The target is an AlpA family phage regulatory protein from an unclassified Methylobacterium, possibly a single domain of it.

Target sequence: MAHSYLDDLPREVASQIAMNRIVGAAEAASFCNYSLPHWRRLYRAKRVPAPVKLNGRKVGWKLGTLIEFNSQRSGY

The site is mostly helical, a stretch of nonpolar side chains interspersed with arginines and other polar residues. The starting binder, a 73-residue miniprotein, lay against it mainly through its first and third helices.

Starting binder: FMELVFKYLEYILKGYPPSEARRATKKEFLKVMKKENHSKKSQRIIWKILLPIFDEIDKVLKVMEREGLIKFQ

Folding the sequences together gives this model.
Amino acid sequence: MAHSYLDDLPREVASQIAMNRIVGAAEAASFCNYSLPHWRRLYRAKRVPAPVKLNGRKVGWKLGTLIEFNSQRSGY
Amino acid sequence: FMELVFKYLEYILKGYPPSEARRATKKEFLKVMKKENHSKKSQRIIWKILLPIFDEIDKVLKVMEREGLIKFQ
Repeated sequence: MAHSYLDDLPREVASQIAMNRIVGAAEAASFCNYSLPHWRRLYRAKRVPAPVKLNGRKVGWKLGTLIEFNSQRSGY
Repeated sequence: FMELVFKYLEYILKGYPPSEARRATKKEFLKVMKKENHSKKSQRIIWKILLPIFDEIDKVLKVMEREGLIKFQ
């Protein structure tokens, strides 16, 4: 850490905090502009990114995964 | 979306208190929500996703400043 200019470090930390955040199905649906029932149909059909397992039986999505998914959709 | 996170970070590094940084960032958030045509319900949910991220940024930046890794202006 000999560099006198550290602006990139806070940006990388903030990016990791945001991209690693896990959201539930309702949040993922709203984030991607789907209703919750529609999001669940797409996820079961493997048309949206697969969730990760949370503690117990709950599933969630990494926000970074959802950001990438939205970018790919909007690029058509 | 990440531009909103980085906008918040810029305010914090300039020394804005978190309440002021959130208020300033919310202005940009509303512009993005209008551009992407999110419903009011979706806007509330998305803002609720951002708030814990801002809280965590506040905590981590305070630790980093205490450890000498960053310096606020």

All structures and binding effects here are a computer model's estimates, and none was measured. Each design made replacements in the reference, the best binder up to that point, and was compared with it.

The first design combined L9→I, L13→F and I46→L, and predicted affinity decreased. In helix 1, L9 had rested on the target's P10 and R11, whereas isoleucine met A14 instead, and the binder's V5 lost the target's A18. The other replacements kept their partners, so altered packing along this helix may have been the cost.

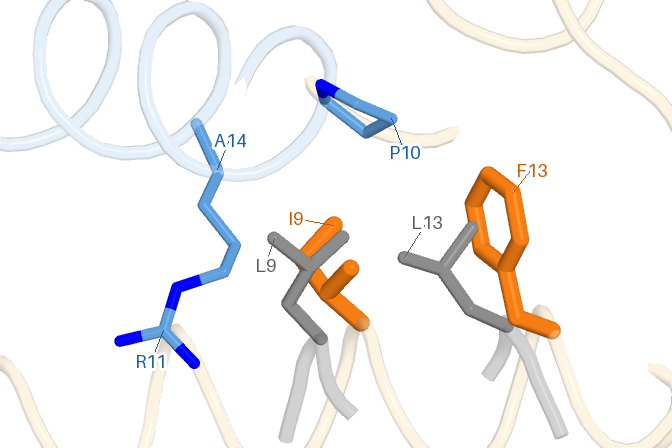
L9→I and L13→F beside target P10, R11 and A14, with old side chains gray, new ones orange and target residues blue. Dashes in these pictures mark polar contacts in a single prediction; some don't hold up in repeat predictions, and the text doesn't count them.

F6→Y, E36→M and I49→W were predicted to impair binding. Tyrosine kept the target's R11 but gave up S15, and position 36 still only grazed N33. In helix 3, tryptophan added the target's F31 to the patch I49 had covered (V23, E27 and L63), but broader coverage did not make a better design.

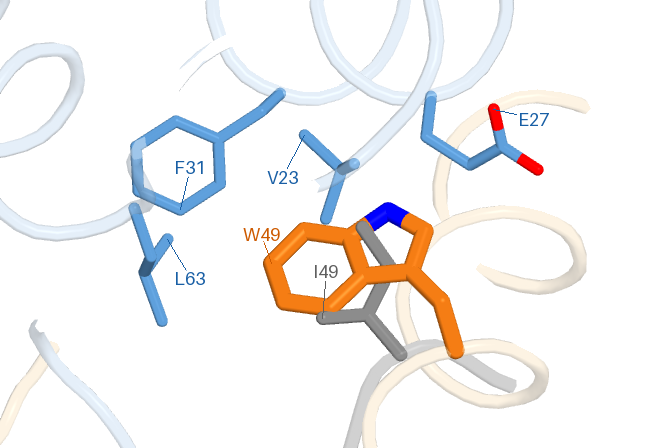
I49→W with target V23, E27, F31 and L63.

With L13→I, P52→F and E56→R, the binder was predicted to bind more weakly. These positions still met the target's P10, R21 and I17, respectively. Elsewhere, binder V5 lost A14 and I53 lost R21, while L61 gained P10, suggesting a small shift in how the helices sat.

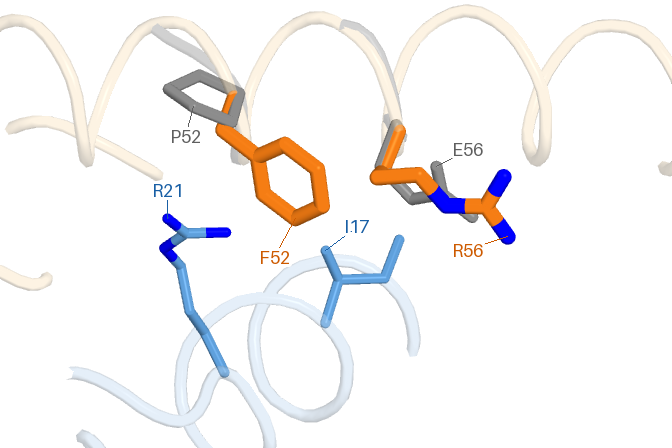
P52→F and E56→R near target I17 and R21.

L13→I returned alongside E56→L and I57→V, a set predicted to destabilize the complex. This time I13 scarcely reached the target's P10, and binder V5 lost A18. L56 and V57 kept their partners. Thinner packing may have outweighed the gains, which included a hydrogen bond from the binder's I49 backbone to the target's R21.

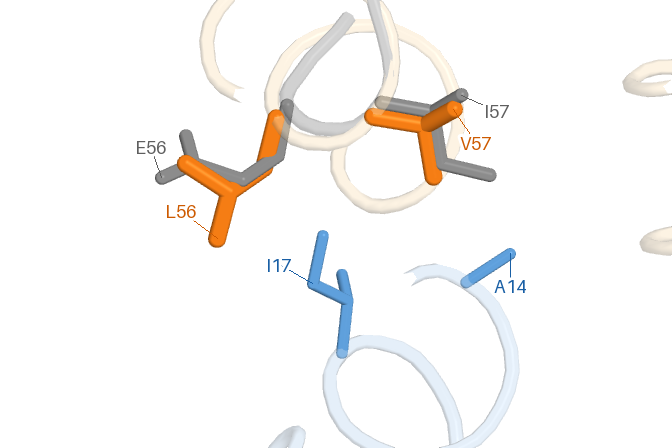
I57→V and E56→L against target A14 and I17.

Predicted affinity also decreased with E36→V, E56→R and I57→V. Position 36 traded a glancing touch on the target's N33 for packing on Y76, while R56 stayed on I17 and V57 on A14 and I17. Valine's smaller side chain may have filled that space less well, though the contacts offer no clear explanation.

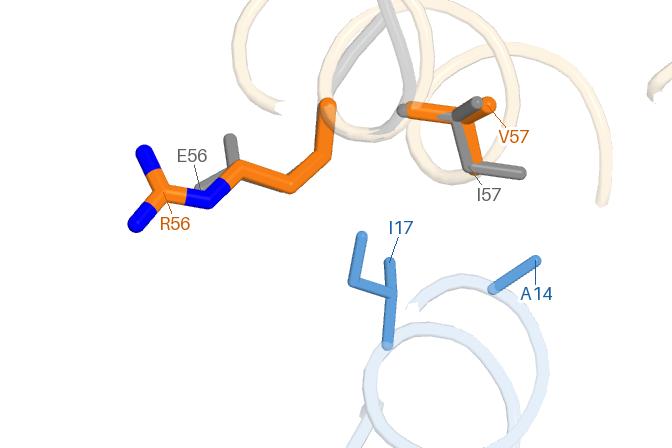
I57→V and E56→R beside target A14 and I17.

Next came K41→Y, S42→Q and P52→G, all in helix 3, which were predicted to improve binding. Serine had hardly reached the target's S30 and N33, but the longer glutamine packed on both and hydrogen-bonded to N33. Y41 brushed S30, where lysine had made no steady contact, and G52 largely let go of R21. Glutamine's reach is a plausible contributor, although it was not tested alone. This design became the reference.

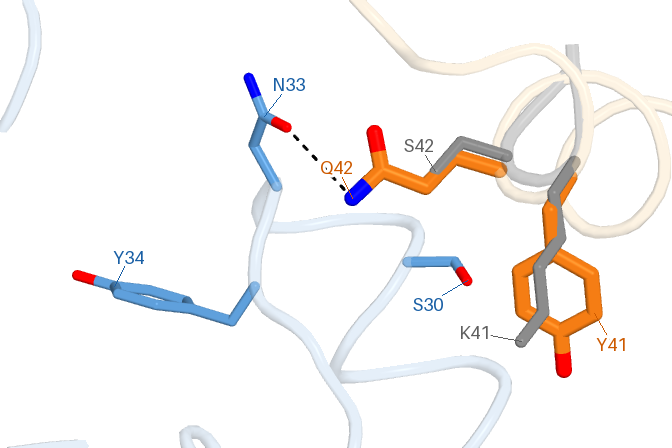
S42→Q and K41→Y near target S30, N33 and Y34.

F1→A, V5→A and V60→P were predicted to diminish binding sharply, and the binder could no longer be placed with confidence. In the reference, F1 had covered the target's F31 and L63, V5 its A14 and A18, and V60 its V13 and I17. The alanines removed nonpolar bulk, and proline may have disrupted helix 3.

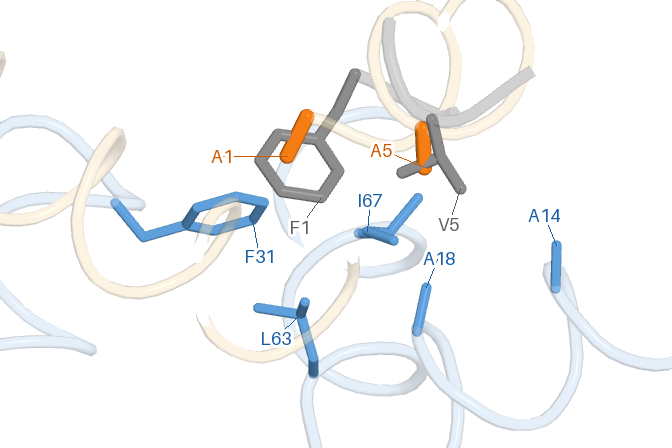
F1→A and V5→A, overlaid on the reference's pose, with target A14, A18, F31, L63 and I67.

A design with M2→A, F6→H and Q73→T was predicted to bind more weakly. M2 had spanned the target's S15, A18 and I67, whereas alanine held nothing steadily, and binder L13 also lost P10. H6 hydrogen-bonded to the target's R11 and S15, apparently too little to offset the missing packing. Position 73 remained off the interface.

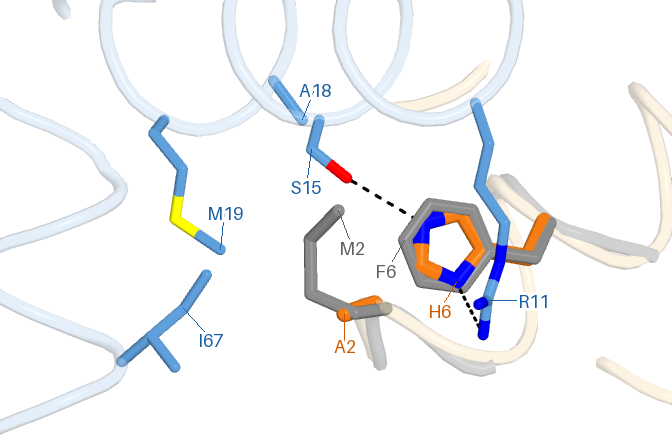
F6→H and M2→A with target R11, S15, A18, M19 and I67.

The combination of I46→V, K71→M and Q73→H was predicted to destabilize the complex. I46 had lain on the target's S30 and F31, and the shorter valine retained only F31. Positions 71 and 73 had no steady contact before or after, making the lost reach at 46 the likeliest cause.

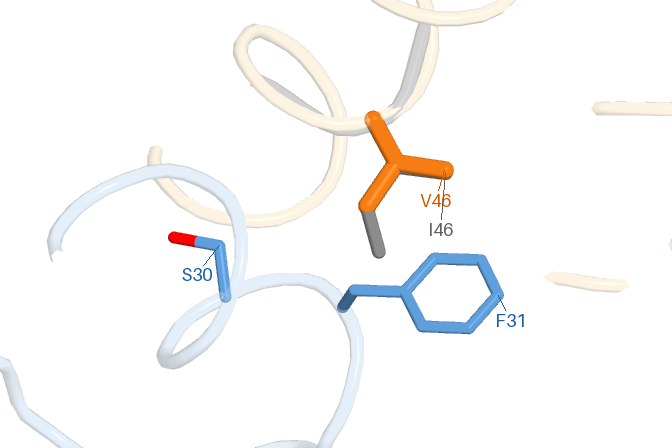
I46→V next to target S30 and F31.

With L13→D, E36→L and Q42→K, predicted affinity decreased steeply. Aspartate, charged and poorly suited to a proline ring, abandoned the target's P10. L36 lost a backbone hydrogen bond with N33, and K42 kept its hydrogen bond to that residue but no longer packed on it. Binder V5 and I46 each lost contact too, with A14 and S30. A new salt bridge from binder E10 to target R11 evidently could not compensate.

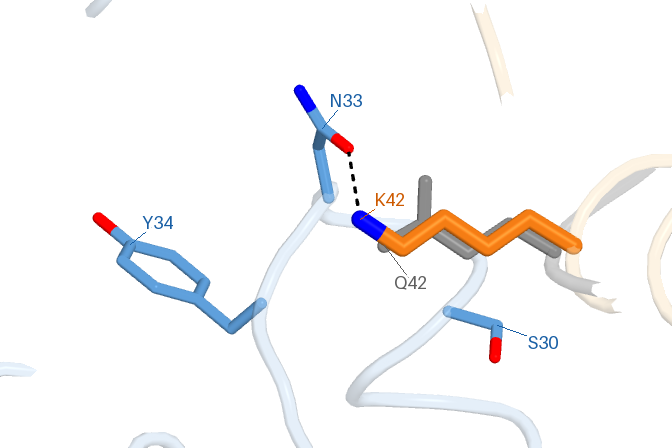
Q42→K beside target S30, N33 and Y34.

F6→D, T25→V and H38→R left predicted affinity essentially unchanged, so the reference stayed. D6 swapped packing on the target's R11 and S15 for a salt bridge to R11, and position 25 remained out of contact. H38, in a binder loop, had simply rested on the target's N33, while arginine also hydrogen-bonded to the backbone of S30 and F31. Losses at binder V5, E36 and Q42 may have cancelled these gains.

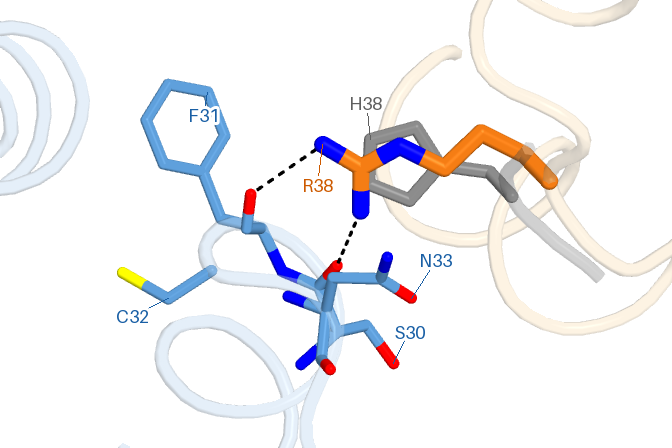
H38→R with target S30, F31, C32 and N33.

The replacements M2→F, I45→R and E56→N were predicted to impair binding. Phenylalanine exchanged the target's A18 for M19, perhaps fitting less well than flexible methionine. R45 kept isoleucine's partners, reached the target's A26 and formed a salt bridge with E27, while N56 stayed on I17. The added charge pair was not enough to improve the design.

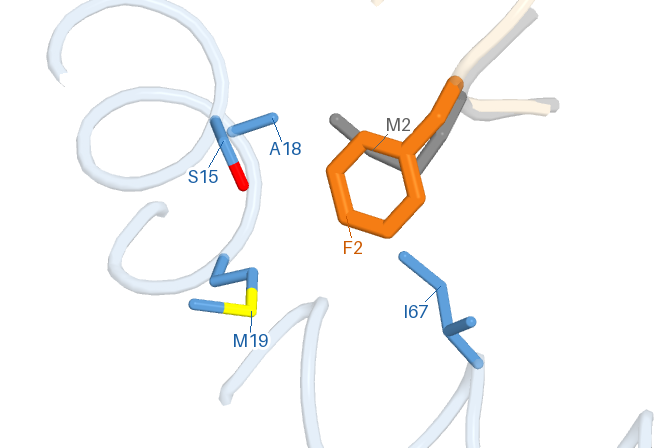
M2→F among target S15, A18, M19 and I67.

F1→M, H38→K and V60→A were predicted to boost binding. Methionine reached the target's I67 as well as F31 and L63. K38 kept histidine's packing on N33 and added hydrogen bonds to it and to the backbone of S30 and F31, where exposed carbonyls at a helix end would suit a positive amine. Binder Q42 gave up N33, and A60 only skimmed V13 and I17, while M64 gained P10. The credit cannot be divided among the replacements, and all were carried into the new reference.

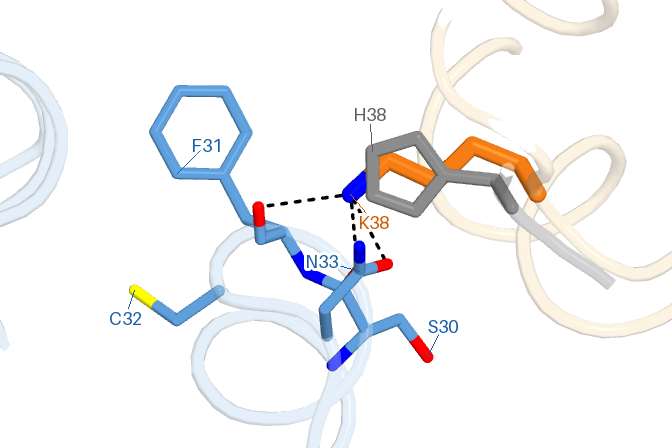
H38→K with target S30, F31, C32 and N33.

M1→Y, Q42→E and G52→E brought a large decrease in predicted affinity. Tyrosine held only the target's F31, losing L63 and I67, possibly because a rigid ring with a polar tip fits that nonpolar patch badly. E42 stayed on S30. E52 packed on the target's R21 and formed a salt bridge with it, which did not rescue the design.

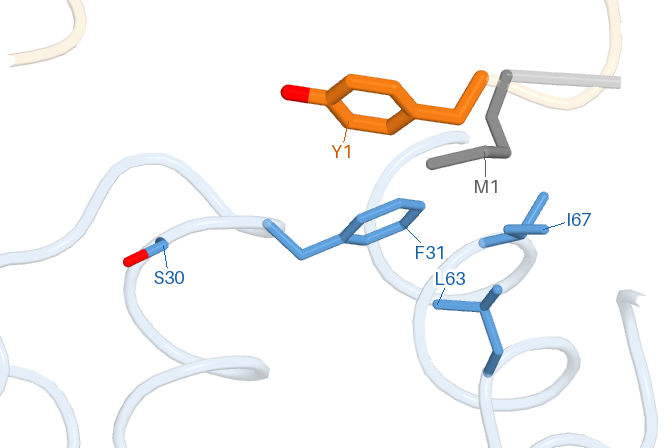
M1→Y near target S30, F31, L63 and I67.

Together, V5→R, K38→S and I46→S were predicted to destabilize the complex severely, leaving no reliable pose. Arginine put a long, charged side chain where valine had fitted against the target's A14 and A18. The serines were probably too short to reproduce K38's hydrogen bonds or I46's packing on the target's F31.

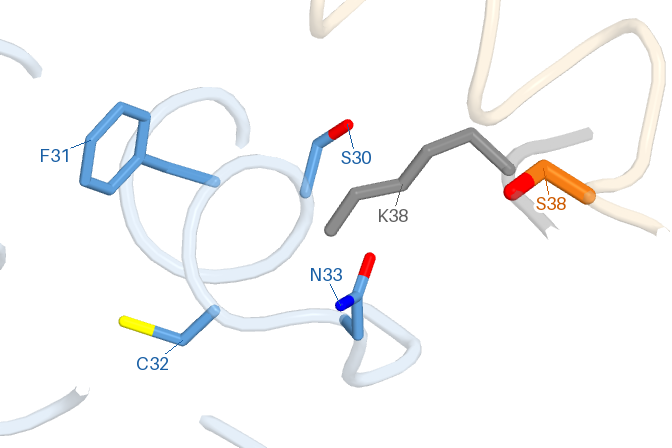
K38→S beside target S30, F31, C32 and N33.

A design carrying F6→Y, Q42→L and I53→Q was predicted to bind far more weakly, and its placement was uncertain. F6 had lain on the target's R11 and S15, Q42 on S30, and I53 on A18 and R21. Putting a polar amide against A18 may have been costly, but without a dependable structure the cause remains open.

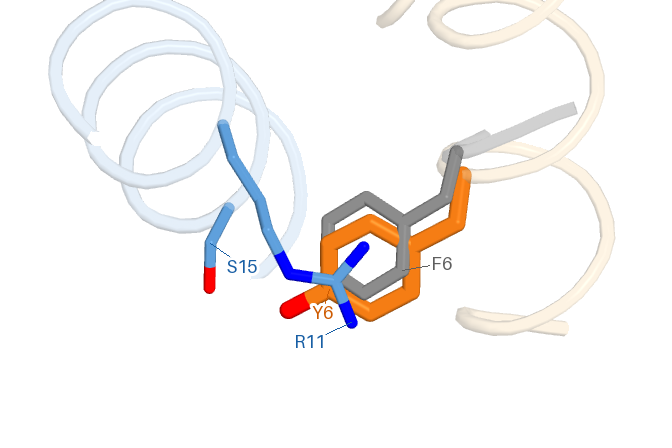
F6→Y, overlaid on the reference's pose, with target R11 and S15.

The best design overall therefore carried F1→M, H38→K, K41→Y, S42→Q, P52→G and V60→A. It was predicted to bind much more tightly than the starting binder, with a confidently modelled interface.

Best binder: MMELVFKYLEYILKGYPPSEARRATKKEFLKVMKKENKSKYQQRIIWKILLGIFDEIDKALKVMEREGLIKFQ

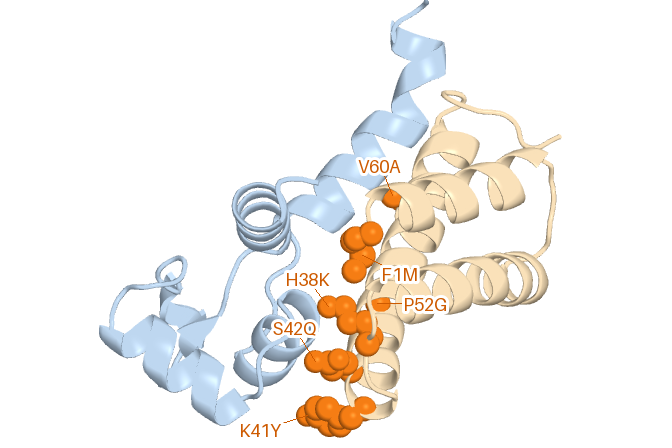
The whole complex, with the target pale blue, the binder pale orange and side chains that differ from the start as orange spheres.

For this target, the predictions favor broad nonpolar packing with a polar grip at one edge, though replacements always came in groups and single-position preferences are inferences. At the binder's N-terminus, flexible methionines suit positions 1 and 2, which together cover the target's A18, F31, L63 and I67. In helix 1, compact V5 fits A14 and A18, and leucines 9 and 13 cover P10. In helix 3, isoleucines 45, 46, 49, 53 and 57 follow the surface from S30 and F31 to I17 and A14, with M64 on L9, P10 and V13. The favored polar grip is a lysine at binder position 38, hydrogen-bonding to the target's N33 and the backbone of S30 and F31, with Q42 resting on S30.

Small residues were tolerated at binder positions 52 and 60, but proline at 60 looks risky. The predictions argue against shrinking the side chains at 2, 5, 46 and 57, putting charged or polar ones at 5, 13, 46 or 53, or using tyrosine at 1. They also discourage giving up packing for salt bridges, since no design that added one to the target's R11, R21 or E27 improved on its reference.